# Substitutions in a minibinder against diadenosine tetraphosphate hydrolase

We began with a 67-residue minibinder that laid its first and third helices, along with a loop, against diadenosine tetraphosphate hydrolase from Hymenobacter.

The target: MRHGTVAQQTAYYALTTSNLLPLLQAYQPLLVGTVPIDLQQPGSDLDIVCAVYDLGAFEALVQAQFGHYPDFAVRRTERQGYPSIVVGFTLGEWPIELFGQPVPSAQQHGYRHLLIEHRLLTLGGAAFRARVHAQRAAGLKTEPAFATALGLAGDPYAALLALETCSDAELQTRYFPISTTE

The starting design: MSEKQYKVSNYMMFVYLNPFFHPSELDKDDPEYIEARKDLKELVEEAKEKGDYQQADWYQFQYDLLN

Modelled complex:
């Protein structure tokens, strides 16, 4: 069940041989970003969101486990009003980014965006995927690329999250209307 | 990490990397699938017994991904 694009398979191999996700299992690690939906570009990161309630303990663990990898860096920041932590390092050919907040990983914006993006790609099919891919190739980040391809107004990150409450039927009718052909 | 936790973690790596594959794509007759479902249910209850509700919710989330 390791079937996917070559990029997805190489990401799978890197993650399994490194034990990255098992070592983080206490922090609810979820792979997010472009690789799970096959929208990655050359040089794209493997992005992992984590539920981190003790940033000091998490920082000590990542320093101990990953501090010797190339390009290792840790920084504290704030996102959505939460104290947050960003960890970067290189694992083989993959840039890794870990992002931690005191929020269950499945409720973090990174995962919620991934879910709605996947739903839209499923409903819109190959034609919609090509539109999003074209926006990504033109230099837009993922959420702006989706928002542009859908014609959404306002902040693309908020506009996409607002769609998560729509049913698939509503999204289909609104953004991917089926032409009557017979 | 217990042997049960290690085995579940190894199996769930397929799900992590492709959380959007349709549940019908899982081979539900695979002994590893059957064992992972059973072990996740046990891990949920074990975590609840220890009062570790964050870990119980995490195992429940993983169990739900298999359905």
């Amino acid at each position: 069940m390791r079937h996917g694009t070559v990029a997805q398979q190489t990401a799978y191999y890197a993650l399994t041989t490194s034990n990255l996700l098992p070592l983080l299992q206490a922090y609810q690690p979820l792979l997010v970003g472009t690789v799970p939906i096959d929208l990655q570009q050359p040089g794209s990161d493997l992005d992992i969101v984590c539920a981190v309630y003790d940033l000091g303990a998490f920082e000590a663990l990542v320093q101990a486990q990953f501090g010797h990898y190339p390009d290792f860096a840790v920084r504290r920041t704030e996102r959505q009003g939460y104290p947050s932590i960003v960890v970067g390092f290189t694992l083989g050919e993959w840039p890794i980014e870990l992002f931690g907040q005191p929020v269950p990983s499945a409720q973090q914006h990174g995962y919620r965006h991934l879910l709605i993006e996947h739903r839209l790609l499923t409903l819109g099919g190959a034609a919609f995927r090509a539109r999003v891919h074209a926006q990504r190739a033109a230099g837009l980040k993922t959420e702006p690329a989706f928002a542009t391809a859908l014609g959404l107004a306002g902040d693309p990150y908020a506009a996409l999250l607002a769609l998560e409450t729509c049913s698939d039927a509503e999204l289909q009718t609104r953004y991917f209307p089926i032409s009557t052909t017979e | 990490m217990s042997e049960k936790q290690y085995k579940v973690s190894n199996y769930m790596m397929f799900v992590y990397l492709n959380p959007f594959f349709h549940p019908s794509e899982l081979d539900k007759d695979d002994p590893e699938y059957i064992e992972a479902r059973k072990d996740l249910k046990e891990l949920v209850e074990e975590a609840k017994e220890k009062g570790d509700y964050q870990q119980a919710d995490w195992y429940q989330f993983q169990y739900d991904l298999l359905n």

On the binder's first helix, Met13 met target Thr16, and Leu17 met target Tyr12 and Leu15. Binder Phe20 reached from the loop to target Ile37, Leu114, Leu115 and His118. The third helix set Gln54 against target Tyr53, Trp58 against target Gln28, Pro29 and Leu30, and Phe61 against target Leu30, Ala106 and Tyr111.

All structures and effects on binding were computed rather than measured. Each mutant was made from, and compared with, the best design so far, the incumbent.

## Asparagine in place of Gln54

The first mutant shortened binder Gln54, which rested on target Tyr53. Affinity was expected to stay about the same, so the incumbent remained. Asparagine still reached Tyr53, and its backbone hydrogen-bonded to target Gln28. Apparently either amide could serve here.

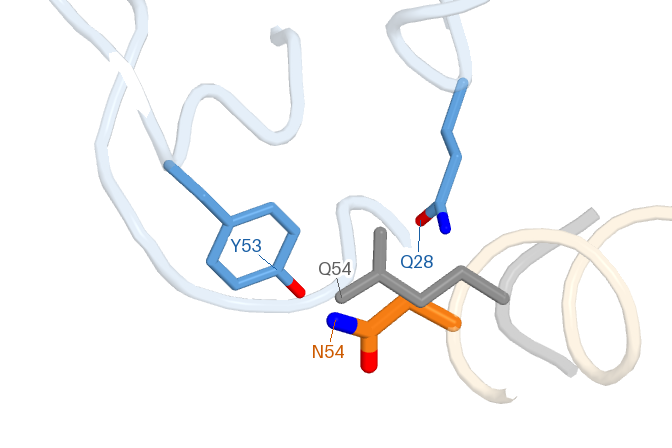
Asparagine (orange) in place of binder Gln54 (gray), with target Gln28 and Tyr53 in blue. Only one of the repeated predictions is pictured each time, with dashes for its possible hydrogen bonds; some don't hold up in repeat predictions, and the text doesn't count them.

## Tyrosine in place of Trp58

A turn along the helix, tyrosine replaced the tryptophan covering target Gln28, Pro29 and Leu30. This substitution was expected to enhance affinity, and the mutant became the incumbent.

Tyrosine lay against Gln28 and Pro29 and hydrogen-bonded to the Pro29 backbone. A ring tipped with a hydroxyl probably suited this loop, where a backbone carbonyl could accept a bond. Elsewhere, binder Tyr16 gained target Leu31, while binder Leu17 gained target Ala11 and bonded through its own backbone to target Gln8.

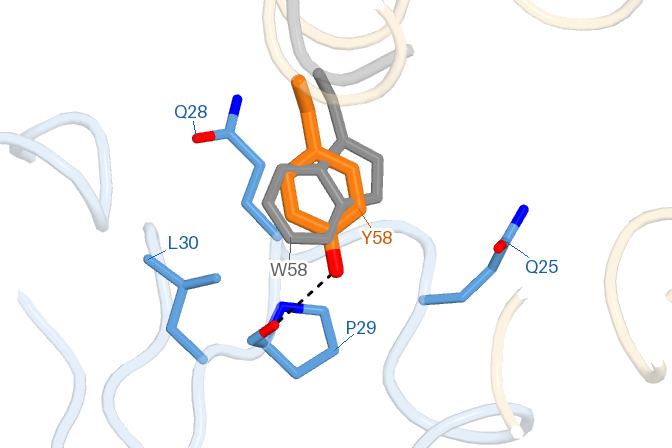
Tyrosine in place of binder Trp58, with target Gln25, Gln28, Pro29 and Leu30.

## Tryptophan in place of Met1, tyrosine in place of Glu25

Here two substitutions came together. Binder Met1 touched target Pro22, while binder Glu25 had no lasting partner on the target. The pair was expected to reduce affinity and was dropped. Tryptophan still met Pro22, and tyrosine likewise found no regular partner, so the contacts neither explained the loss nor assigned the blame.

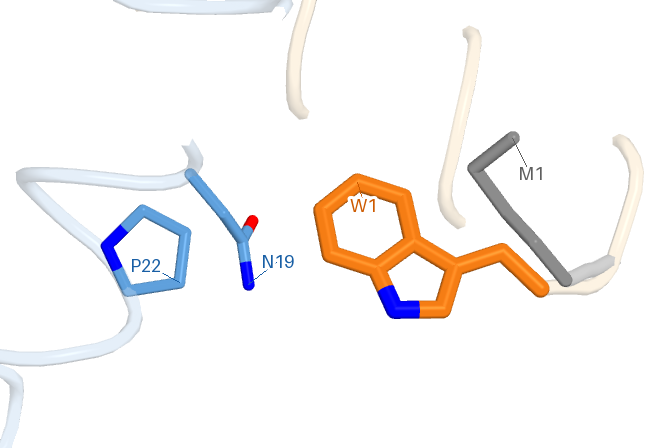
Tryptophan in place of binder Met1, with target Asn19 and Pro22 and the old binder overlaid on the new pose.

## Aspartate in place of Phe14

On the first helix, binder Phe14 leaned on target Arg2. With aspartate there, affinity was expected to fall sharply, and phenylalanine stayed. The mutant could not be placed reliably on the target. An acid near arginine might have formed a salt bridge, but the ring's broad nonpolar face probably mattered more, and aspartate tends to weaken helices.

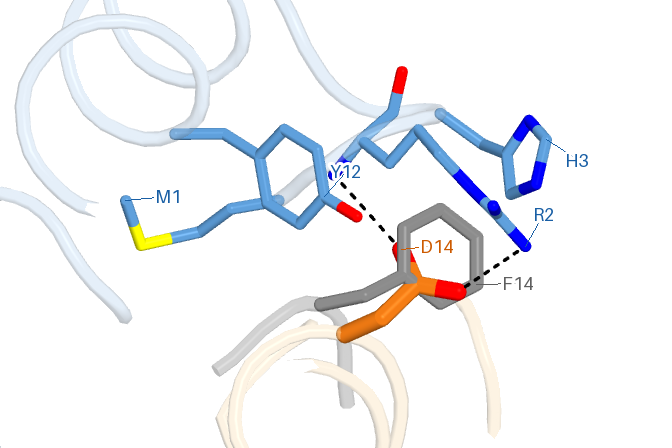
Aspartate in place of binder Phe14, with target Met1, Arg2, His3 and Tyr12.

## Leucine in place of Tyr58

Next, leucine replaced binder Tyr58, which touched target Gln28 and Pro29 and bonded to the latter's backbone. The change was expected to reduce affinity greatly and was discarded. No dependable bound arrangement emerged. Since tryptophan and tyrosine had both fared better, this site seemed to prefer a flat aromatic ring to a branched chain.

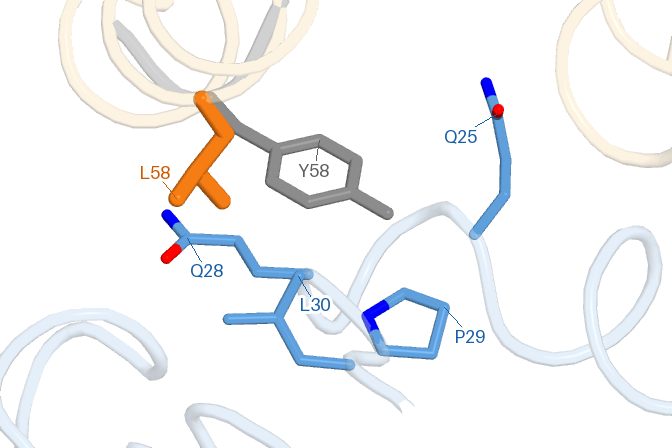
Leucine in place of binder Tyr58, overlaid on the earlier pose, with target Gln25, Gln28, Pro29 and Leu30.

## Leucine in place of Tyr16

Binder Tyr16, on the first helix, sat against target Leu30 and Leu31. Leucine there was expected to reduce affinity, and the incumbent held. The new side chain left both partners and only grazed target Pro36, perhaps giving up packing with little in return.

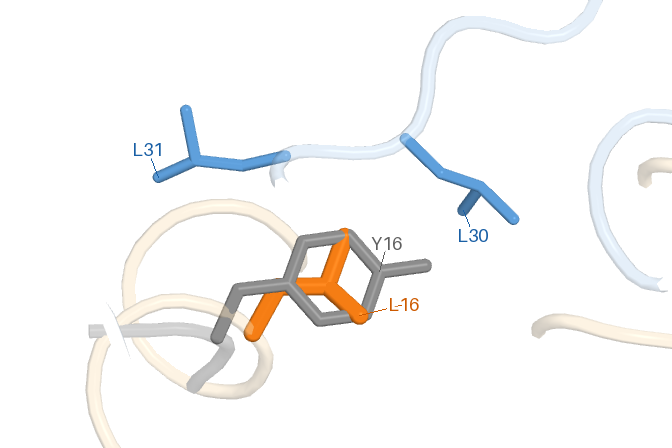
Leucine in place of binder Tyr16, with target Leu30 and Leu31.

## Phenylalanine in place of Tyr6

This mutant removed the hydroxyl from binder Tyr6, a first-helix residue resting on target Pro22. A reduction in affinity was expected, so it was set aside. The ring still met Pro22. Binder Leu17 gained target Val35, and the backbone of binder Phe21 bonded to target His118, but binder Phe14 lost target Arg2. The cost may therefore have arisen away from the substitution.

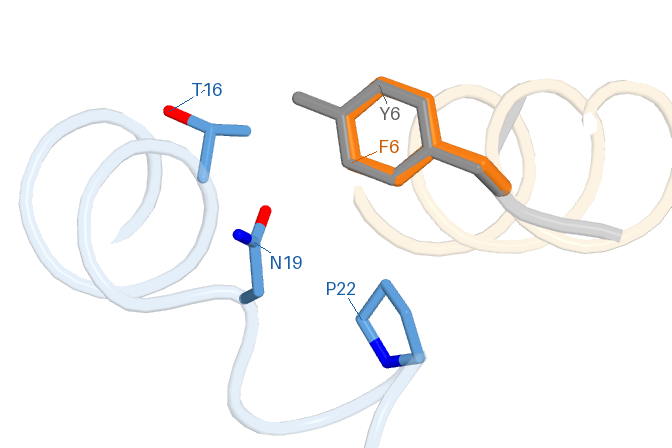
Phenylalanine in place of binder Tyr6, with target Thr16, Asn19 and Pro22.

## Leucine in place of Met13, alanine in place of Tyr16

In the incumbent, Met13 touched target Tyr12, Leu15, Thr16 and Leu21, and Tyr16 touched target Leu30 and Leu31. Substituting both was expected to enhance affinity greatly, and both were carried forward.

Leucine kept all of methionine's partners except Thr16, while alanine merely brushed target Pro36. Binder Tyr6, Leu17 and Gln55 gained target Asn19, Val35 and Ala26 respectively, although Leu17 lost its bond to target Gln8. Leucine may have fitted the nonpolar patch with less flexibility, and small, helix-favoring alanine may have let the binder settle as leucine at 16 had not. Neither was tested alone, so the credit belonged to the pair.

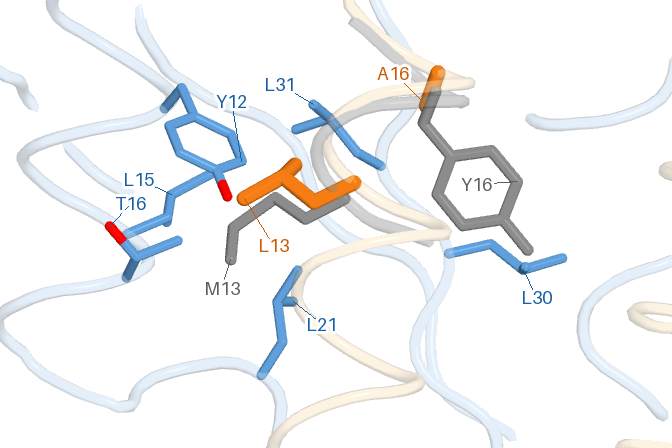
Leucine and alanine in place of binder Met13 and Tyr16, with target Tyr12, Leu15, Thr16, Leu21, Leu30 and Leu31.

## Leucine in place of Phe21

Out in the loop, binder Phe21 made only glancing contact with target His118. Leucine was expected to reduce affinity severely and was not kept. The binder's placement became uncertain, which so faint a contact could not explain. Possibly the ring helped shape the loop.

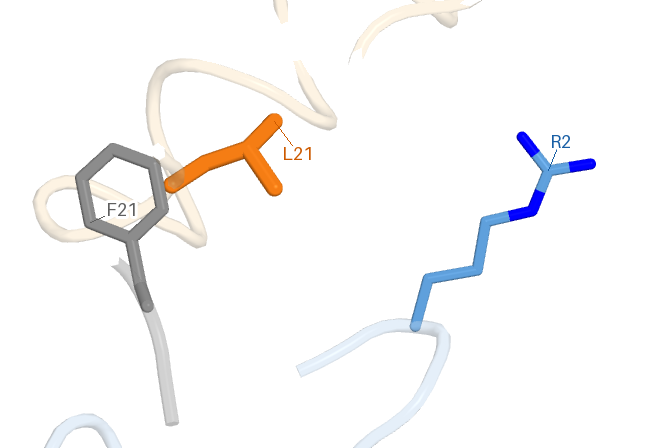
Leucine in place of binder Phe21, with target Arg2.

## Lysine in place of Leu13

Back on the first helix, binder Leu13 lay among target Tyr12, Leu15 and Leu21. Lysine brought a large expected reduction in affinity, so leucine stayed. The lysine only skimmed target Arg2 and Tyr12, and the binder shifted. Its Met1, Tyr6 and Ser9 lost contacts, while its Val8 met target Pro22 and Gln25 and its Met12 met target Leu21. The nonpolar patch probably could not accommodate a charge.

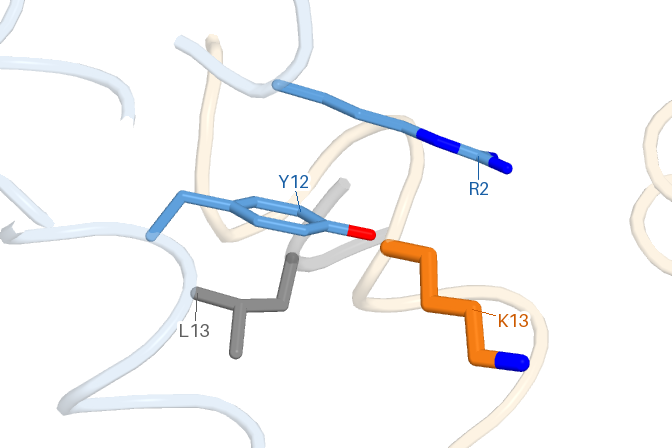
Lysine in place of binder Leu13, with target Arg2 and Tyr12 and the old binder overlaid on the new pose.

## Asparagine in place of Gln54, revisited

By now binder Gln54 both touched target Tyr53 and bonded through its backbone to target Gln28. Asparagine was again expected to leave affinity essentially unchanged, and glutamine remained. The bond survived while the Tyr53 contact disappeared, suggesting that this contact contributed little.

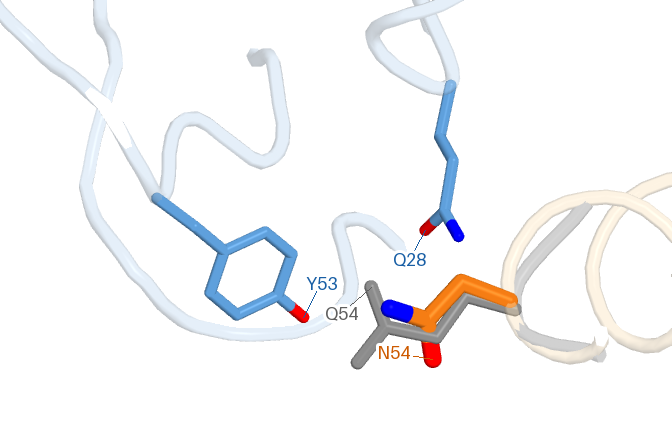
Asparagine in place of binder Gln54, with target Gln28 and Tyr53.

## Valine in place of Asn18

In the binder's loop, Asn18 lightly touched target Arg2 and Pro36. The valine mutant was expected to reduce affinity and went no further. Valine met target His3, binder Glu32 formed a salt bridge with Arg2, and binder Leu17 regained its bond to target Gln8. Those gains did not explain the outcome; perhaps branched valine strained a turn that asparagine adopted easily.

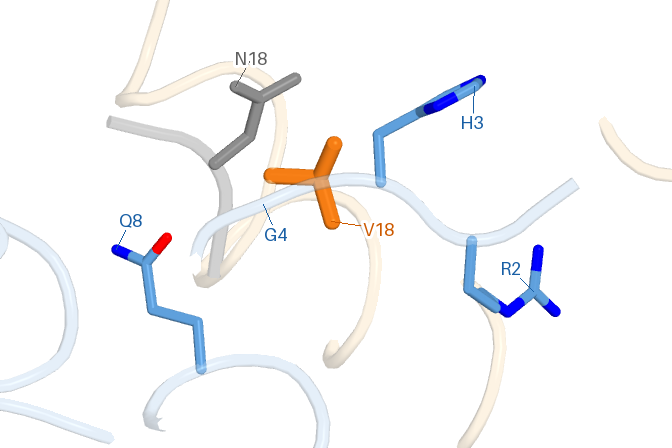
Valine in place of binder Asn18, with target Arg2, His3, Gly4 and Gln8.

## Isoleucine in place of Tyr6

At this stage binder Tyr6 contacted target Asn19 and Pro22. Isoleucine was expected to enhance affinity, giving us a new incumbent. It kept only Pro22, while binder Tyr11 gained target Met1. Its compact shape may have suited the proline better than an aromatic ring, though phenylalanine had been tested in a different background.

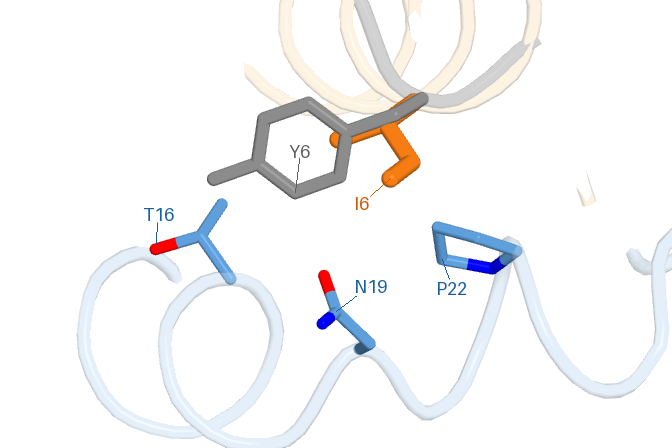
Isoleucine in place of binder Tyr6, with target Thr16, Asn19 and Pro22.

## Phenylalanine in place of Tyr59

On the third helix, binder Tyr59 hydrogen-bonded to target Gln25. With phenylalanine, expected affinity held roughly level, and tyrosine was retained. The ring now rested against Gln25, binder Phe21 gained target His118, and binder Pro19 lost target Gln8. Packing apparently could stand in for the hydroxyl's bond.

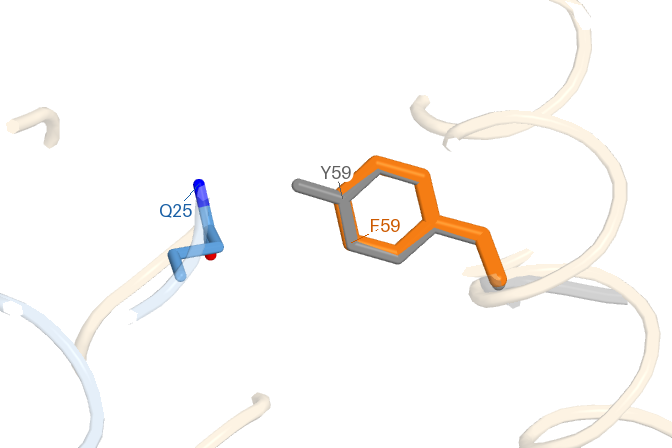
Phenylalanine in place of binder Tyr59, with target Gln25.

## Tyrosine in place of Gln55

On the same helix, binder Gln55 hydrogen-bonded to both backbone and side chain of target Gln25 and touched target Ala26. Tyrosine was expected to reduce affinity steeply, and the incumbent stood. No trustworthy complex was predicted. The bulky ring probably could neither fit nor reproduce the amide's bonding.

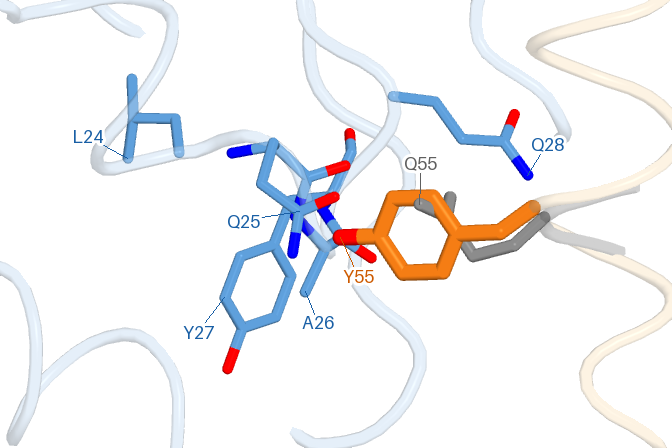
Tyrosine in place of binder Gln55, overlaid on the earlier pose, with target Leu24 through Gln28.

## The resulting design and the target's preferences

The best design overall carried isoleucine in place of Tyr6, leucine in place of Met13, alanine in place of Tyr16 and tyrosine in place of Trp58. Its interface was confidently predicted, and these substitutions together were expected to enhance affinity greatly over the start.

Its sequence: MSEKQIKVSNYMLFVALNPFFHPSELDKDDPEYIEARKDLKELVEEAKEKGDYQQADYYQFQYDLLN

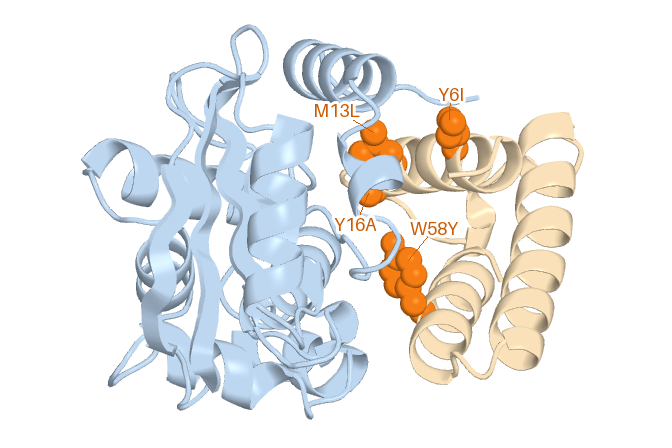
The final complex, with the target pale blue, the binder pale orange and side chains differing from the start as orange spheres.

So what did this target want? On the binder's first helix, the predictions favored aliphatic side chains: Ile6 on target Pro22, and Leu13 and Leu17 around target Tyr12, with Leu13 accompanied by small Ala16. They also favored aromatic Phe14 beside target Arg2. On the third helix, they favored hydrogen bonds to the target's loop, from the Gln55 amide to target Gln25 and from aromatic Tyr58 to target Pro29. Binder Phe61, never varied, covered target Leu30, Ala106 and Tyr111.

Binder positions 54 and 59 tolerated close relatives. The predictions argued most strongly against lysine at 13, aspartate at 14, tyrosine at 55 and leucine in place of the rings at 21 or 58, and they counseled care with binder Asn18 and Phe21, however lightly these loop residues touched the target.